# A nanobody against the CBM39 domain of a β-1,3-glucan-binding protein

Target, from Hyphantria cunea: YQVPQVTVQALKPRGFKASIPDSPSVSLFVFQGNINRAISKSDIGTISGEILKAKDGRWTFEDPNVELKVGDVVNYYVVVVSNRGGYIKDNLSFTVSALED

Starting nanobody: QGQLVESGGGLVQPGGSLRLSCADAGSNFSSYSFAWYRQAPGKERELVARIYIKGFAIYADFVKGRFTISRDNAKSTLYLQMNSLKPEDTAMYYCARADYSTSGASEYWGQGTRVTVSA

Computed backbone of the complex, before any changes:
Amino acid sequence: YQVPQVTVQALKPRGFKASIPDSPSVSLFVFQGNINRAISKSDIGTISGEILKAKDGRWTFEDPNVELKVGDVVNYYVVVVSNRGGYIKDNLSFTVSALED
Amino acid sequence: QGQLVESGGGLVQPGGSLRLSCADAGSNFSSYSFAWYRQAPGKERELVARIYIKGFAIYADFVKGRFTISRDNAKSTLYLQMNSLKPEDTAMYYCARADYSTSGASEYWGQGTRVTVSA
Repeated sequence: YQVPQVTVQALKPRGFKASIPDSPSVSLFVFQGNINRAISKSDIGTISGEILKAKDGRWTFEDPNVELKVGDVVNYYVVVVSNRGGYIKDNLSFTVSALED
Repeated sequence: QGQLVESGGGLVQPGGSLRLSCADAGSNFSSYSFAWYRQAPGKERELVARIYIKGFAIYADFVKGRFTISRDNAKSTLYLQMNSLKPEDTAMYYCARADYSTSGASEYWGQGTRVTVSA
């Protein structure tokens, strides 16, 4: 198993989503991120969550209250737990180029 | 919101073993991720291990293979089994509870338990 590409979105008027497609045996999705600040695997991010259930074919972390603006950088890592073990994809970043609906 | 109480620290010879416990007297233990951190005199607090809600664990490079983090949701207790202890493991050890369930994360820290490894 490899962690799939993470889809990330900055929303208007506020909000952030990060998601991966569902797959058999995935049981947990964790998102850990910082805005305009570095993050390592030892950190808890200021925008963070553990997602226990897929919905509509995806594992989605959502923070509906965070305000992002064009030019902000979200530095993050994700953890995916499956029946084969846990998988970390780290050293990821997302630069906000536009806000979406 | 409960308190975290660490126990099991003490004085041990190099090569020895200790088992640390962290009792969470608070609410929903099974809904949280937990970590052990340590702080040696004159050093910054550093992660030792983290365990996620579904039991997956990560370890700092310096402790890989010697320490095991575990959780017992029925007893609301976090453990750190420490084997093959070395003098450089001497530190205050803290448990921390993380809640990722909403916008942002916070950690709640215990008061710590002292581990001393000396000949």

The site lay mostly on the target's strands, where the hydrophobic L28, V30, V79, V81 and I88 adjoined the polar Q32, S48 and E50, with a loop contributing S42 and I44. Residues are numbered sequentially along each chain, without an antibody scheme. All structures and outcomes were computed, and none was tested experimentally.

## The hydrophobic patch and the loop beside it

The first candidate carried Y52N/G104N. In CDR2, Y52 had rested on target V30 and V79, while G104 in CDR3 grazed target T46. The pair was flagged as probably far looser than the starting design. No reliable pose emerged. Loss of the ring covering two valines was a plausible cause, though not an isolated one.

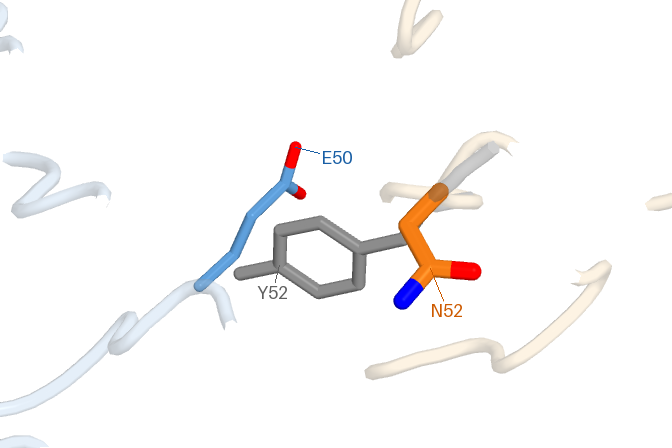
Y52N near target E50, with the old binder laid onto the new pose, the old side chain gray, the new orange and the target blue. Each close-up shows one of several predicted models, with close polar atoms joined by dashes; the text goes by what most predictions agree on, which may be fewer bonds.

K54M/G104T changed a lysine lying against target L28 and V81, and the same glycine. The mutations spared predicted affinity. M54 met target L28 and L52, and T104 still only brushed target T46, suggesting that the lysine's charge was dispensable.

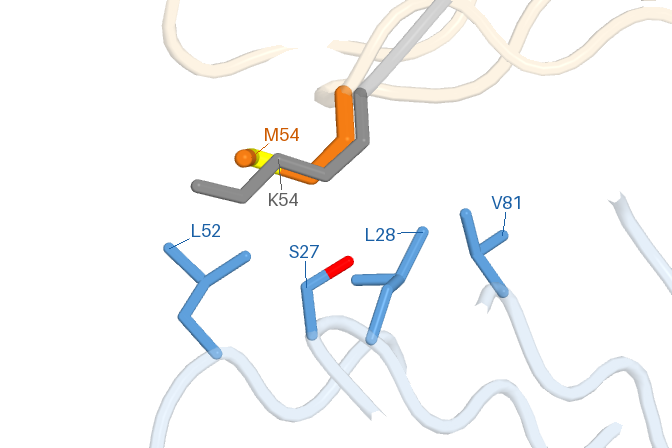
K54M with target S27, L28, L52 and V81.

A98T enlarged a CDR3 residue in faint contact with target I44. Applied to the starting design, it favored predicted binding and gave a new running best. T98 touched I44 just as faintly, so the contacts did not explain the gain.

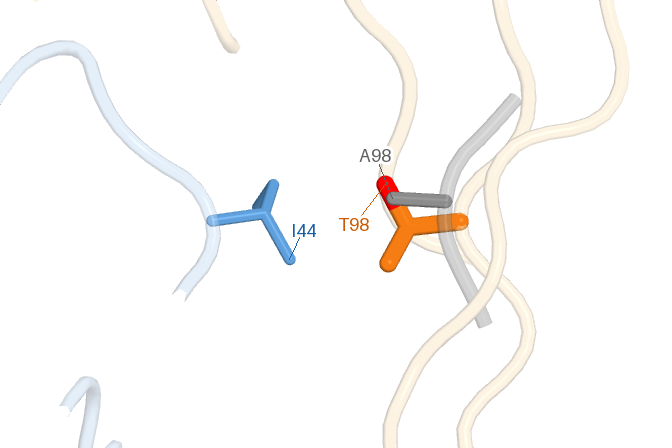
A98T beside target I44.

K54F replaced the lysine, which now leaned only on target L28. Modelled binding was preserved, and the running best stood. F54 lay against target S27 and L28, while binder I53 left target L52. Apparently a ring could serve here as well as lysine's hydrocarbon stem.

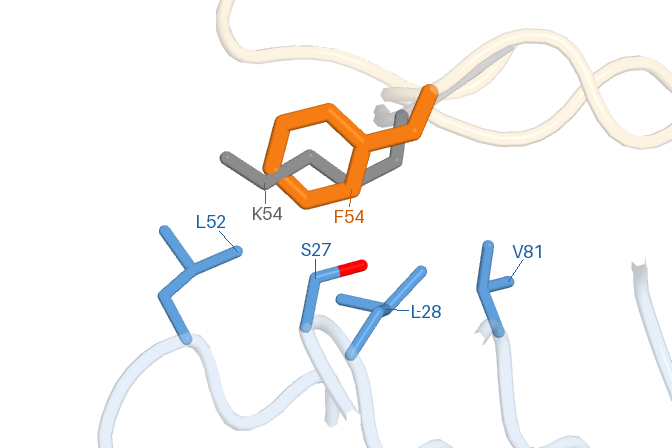
K54F with target S27, L28, L52 and V81.

R50W/T98W altered two neighbors of target I44, of which R50 had also hydrogen-bonded to the backbone of target S42. The complex was expected to form far less readily. The binder could not be placed with confidence, perhaps because two indoles crowded the loop and displaced that bond.

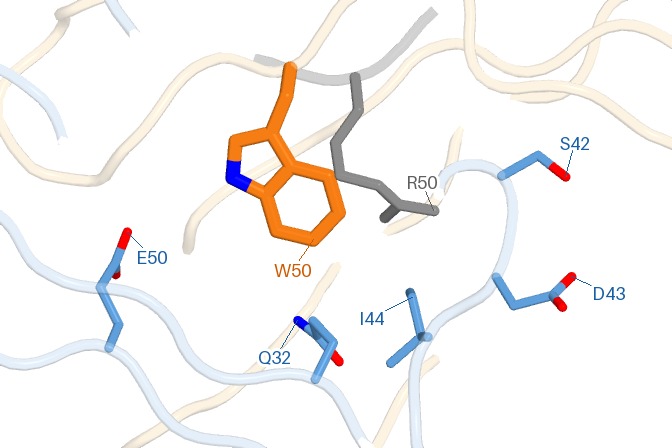
R50W with target Q32, S42, D43, I44 and E50.

## The CDR3 tip and the CDR2 aromatics

S103G/G104S swapped a serine with no lasting contact and a glycine skimming target T46 and D63. In the model, the binder appeared to hold just as tightly. Both new residues brushed target S48, and G103 also target F61 and D63, probably too lightly to matter.

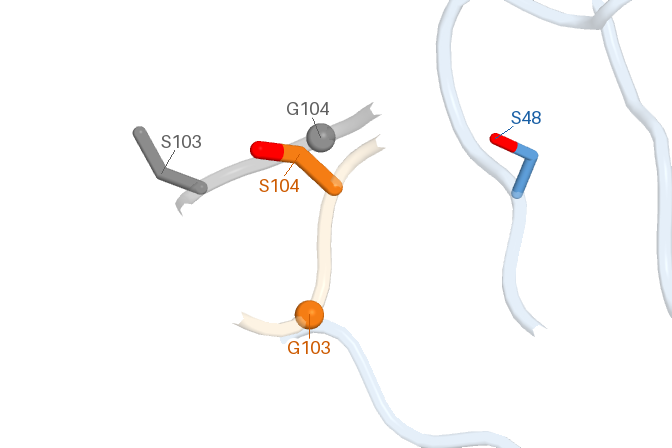
S103G/G104S near target S48, with the old binder laid onto the new pose.

Y52F/I58R removed the hydroxyl from the ring on target V30 and V79, and replaced an isoleucine grazing target K41 and I88. This candidate was predicted to be far looser than the running best. F52 touched target V30 and E50, R58 lay on target I88 close to K41, and binder R50 lost its bond to target S42. Repulsion between arginine and lysine was a likely cost, although the missing hydroxyl may have contributed.

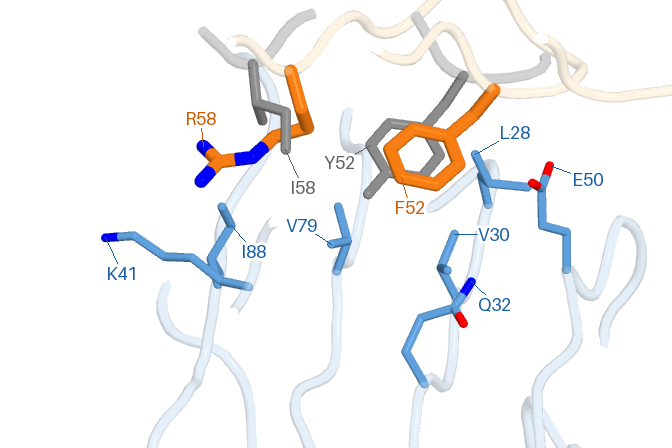
Y52F/I58R with target V30, K41, E50, V79 and I88.

S101D put a charge on a CDR3 residue with no steady partner. The mutation left computed affinity about the same. Although the backbone of binder I53 gained a hydrogen bond to target E50, D101 stayed clear of the target, which probably explained its tolerance.

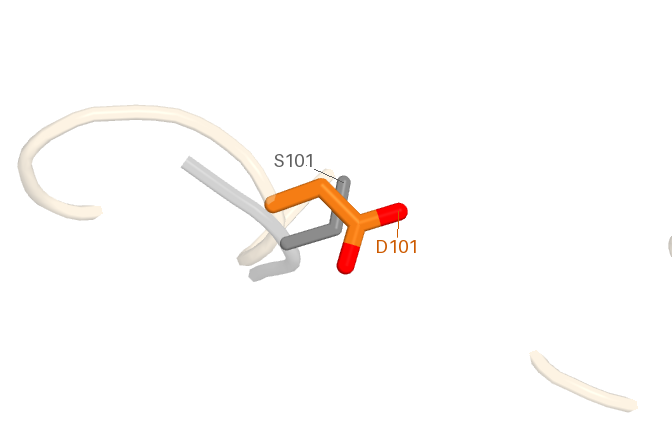
S101D, with no target residue close enough to draw.

F56N removed a ring spanning target V79, V81, G86 and I88. Applied to the running best, it strongly disfavored predicted binding. No dependable pose remained. This lone mutation implicated F56 directly: a small polar amide presumably could not cover so broad a nonpolar surface.

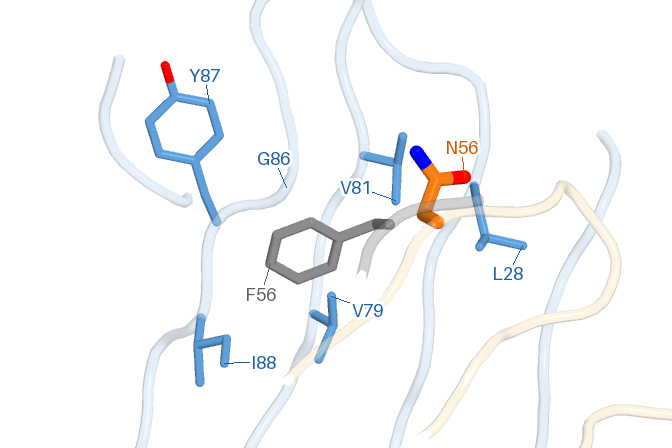
F56N with target V79, V81, G86 and I88.

## CDR1, CDR3 and the polar strands

S33Y/I53N changed a CDR1 serine hydrogen-bonded to target E50 and an isoleucine resting on target E50 and L52. Modelled binding was severely impaired. The position of the binder became uncertain, possibly through crowding by tyrosine, loss of isoleucine's packing, or both.

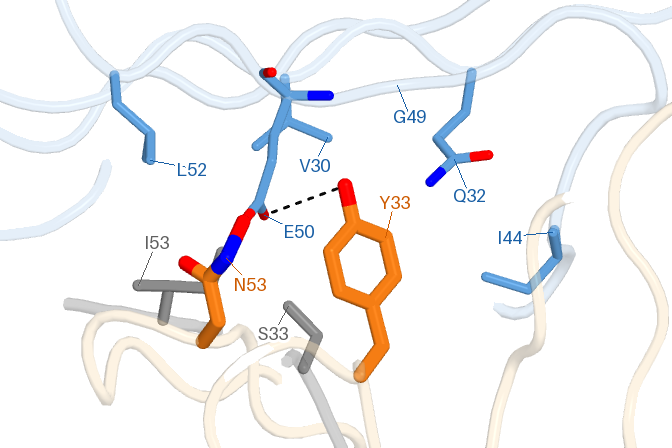
S33Y/I53N with target Q32, G49, E50 and L52.

F34Y/S103G involved two residues without persistent target contacts. The complex was expected to form as readily as before. Y34 stayed off the target, and G103 skimmed target T46 through S48 and D63. Elsewhere, new packing by binder Y52 and I53 may have offset losses that included the bond from R50 to target S42.

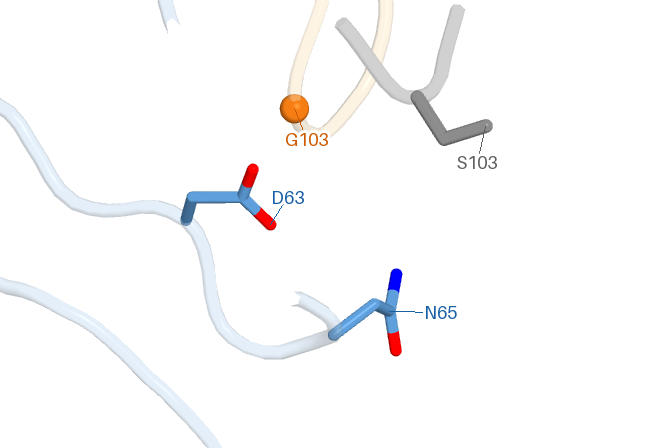
S103G with target D63 and N65.

S33K/G104N replaced the serine bonded to target E50 and the glycine near target T46 and D63. The modelled binder appeared to hold less tightly. K33 lay against target E50 without a salt bridge and hydrogen-bonded to target Q32, which lost its bond to binder Y100. N104 bonded to target D43 and the G45 backbone. The new bonds apparently did not repay the disturbance of the old ones.

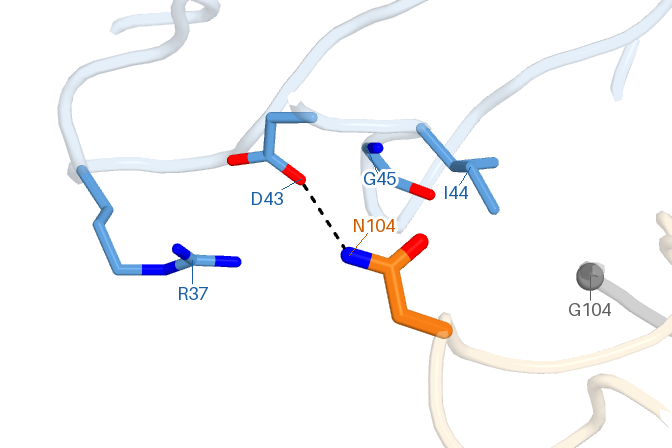
G104N near target R37, D43, I44 and G45, with the old binder laid onto the new pose.

T98A/A105G restored alanine beside target I44 and trimmed a residue grazing target I44, G45 and S48. The prediction flagged it as probably looser than the running best. The G105 backbone nevertheless bonded to target S48. The loss fitted the earlier benefit of T98, though glycine could have shared the blame.

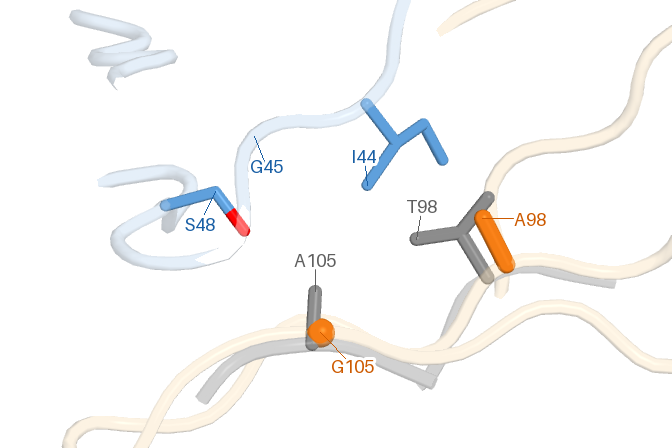
T98A/A105G with target I44, G45 and S48.

S33Y/G104Y put rings in place of the serine at target E50 and the glycine by target T46 and D63. The mutations badly compromised predicted affinity. No trustworthy pose was found. Every larger residue at binder position 33 had now accompanied a loss, suggesting limited room, although none was tried alone.

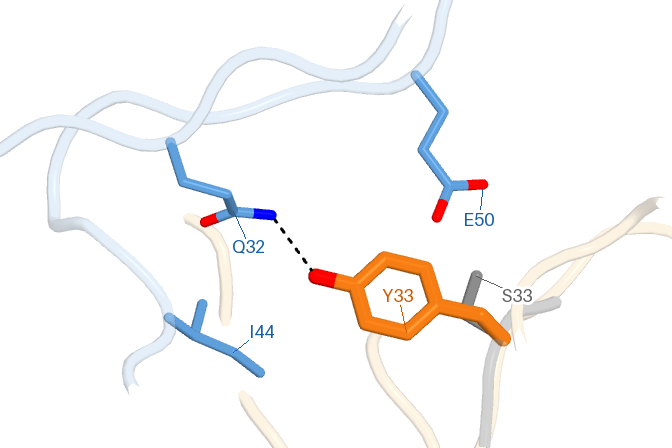
S33Y with target Q32, I44 and E50.

T102G/S103G removed two CDR3 side chains that had no steady hold on the target. The pair favored computed binding and joined A98T in the running best. G102 remained free and G103 merely brushed target D63. Contacts offered little explanation, but consecutive glycines may have eased the loop's turn.

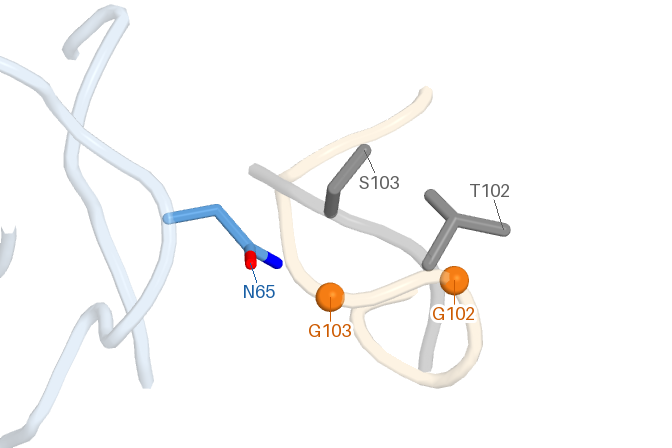
T102G/S103G near target N65.

## Around target I44 and S48

R50L/K54M replaced the arginine engaging target S42 and I44 and the lysine on target L28. Predicted binding was impaired. Both new residues kept the packing, but leucine could not bond to the S42 backbone, and binder Y52 left target V79. Since K54M had been tolerated in another pairing, R50L was the likelier cause.

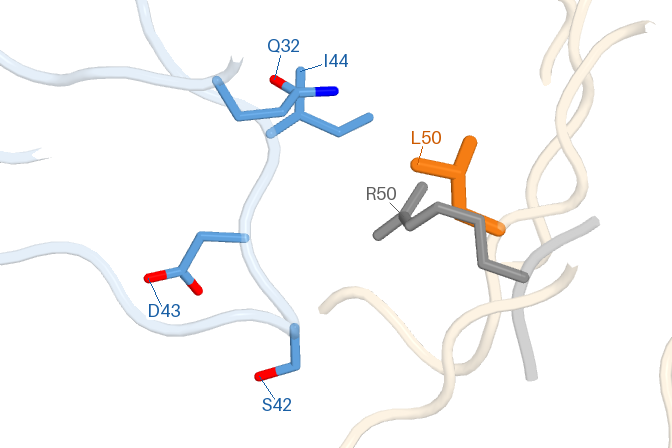
R50L with target Q32, S42, D43 and I44.

Y100R/E107L changed a tyrosine that bonded to target Q32 and lay along target S48 through E50, plus a glutamate against target I44. The complex was expected to form about as readily. R100 kept the packing, hydrogen-bonded to target S48 and made a salt bridge with target E50, while L107 stayed on I44. One set of polar contacts seemed to substitute for another.

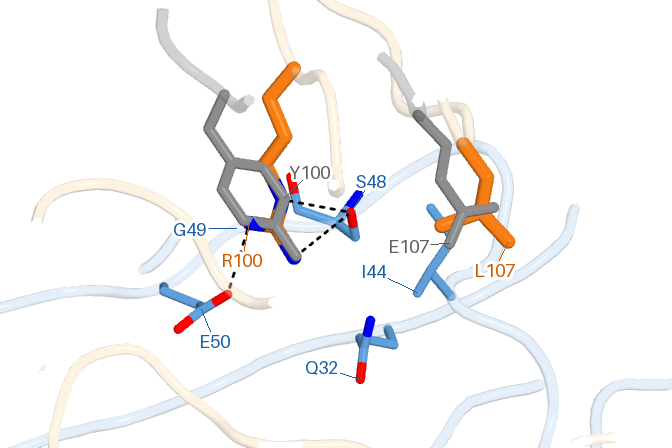
Y100R/E107L with target Q32, I44, S48, G49 and E50.

G104S added a side chain where the running best no longer made steady contact. With it, the modelled binder appeared to hold just as tightly. S104 only grazed target T46 and S48, consistent with a peripheral role.

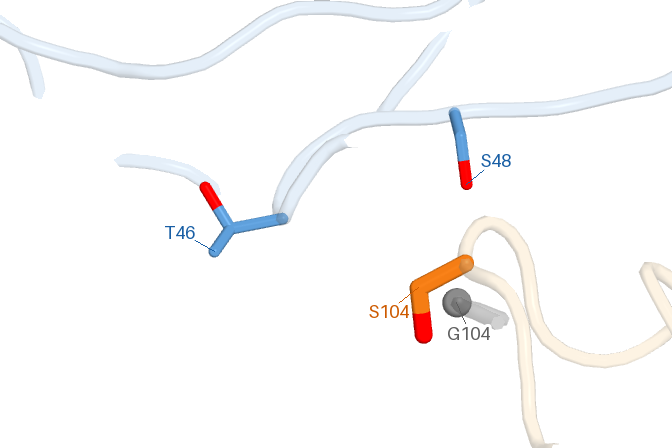
G104S with target T46 and S48.

Y32N/D99E altered residues in CDR1 and CDR3, neither in lasting contact with the target. It was predicted to be slightly tighter and became the running best. Neither new residue engaged the target, but binder G103 gained a backbone-to-backbone hydrogen bond with target S48, hinting at an indirect effect on loop shape.

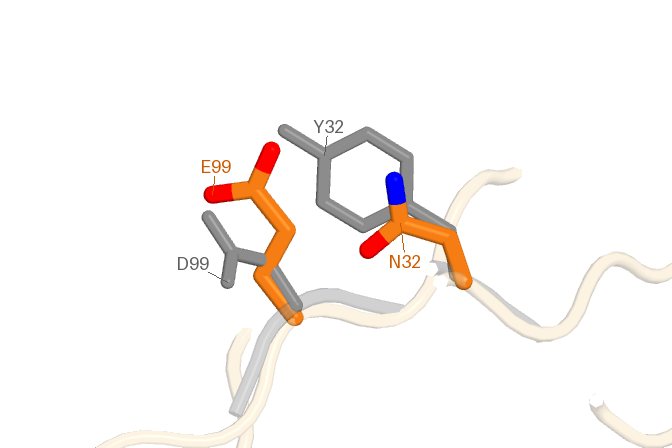
Y32N/D99E, with no target residue close enough to draw.

## The whole interface

The best design overall carried Y32N/A98T/D99E/T102G/S103G. It was predicted to bind far better than the start, through a confidently modelled interface.

Final sequence: QGQLVESGGGLVQPGGSLRLSCADAGSNFSSNSFAWYRQAPGKERELVARIYIKGFAIYADFVKGRFTISRDNAKSTLYLQMNSLKPEDTAMYYCARTEYSGGGASEYWGQGTRVTVSA

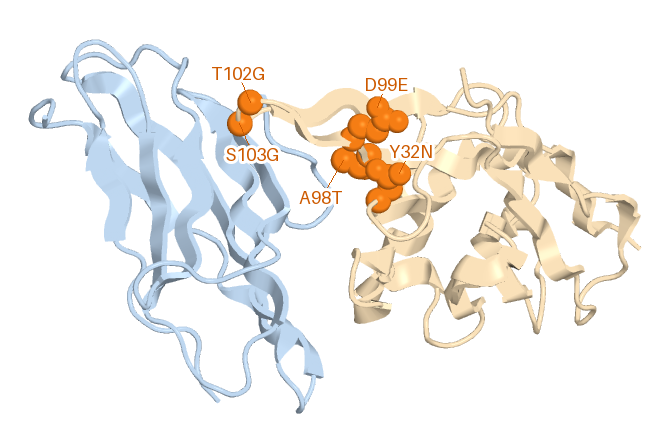
The final complex, with the target pale blue, the binder pale orange and side chains that differ from the start as orange spheres.

The predictions favored aromatic cover for the target's hydrophobic patch, most clearly F56 over V79, V81, G86 and I88, and probably Y52 over V30 and V79. They also favored a small hydrogen-bonding S33 and a nonpolar I53 at target E50, and R50 reaching the backbone of target S42, though this evidence came from paired mutations. Binder position 100 suited a large side chain able both to pack and to hydrogen-bond, while position 54 accepted lysine, methionine or phenylalanine.

The computed gains came from outside these main contacts: T98, glycines at 102 and 103, and, slightly, N32 with E99. The predictions argued against small polar replacements for the CDR2 aromatics and, less certainly, against bulk at 33, tryptophans at 50 and 98, leucine at 50, and a positive charge at 58 beside target K41.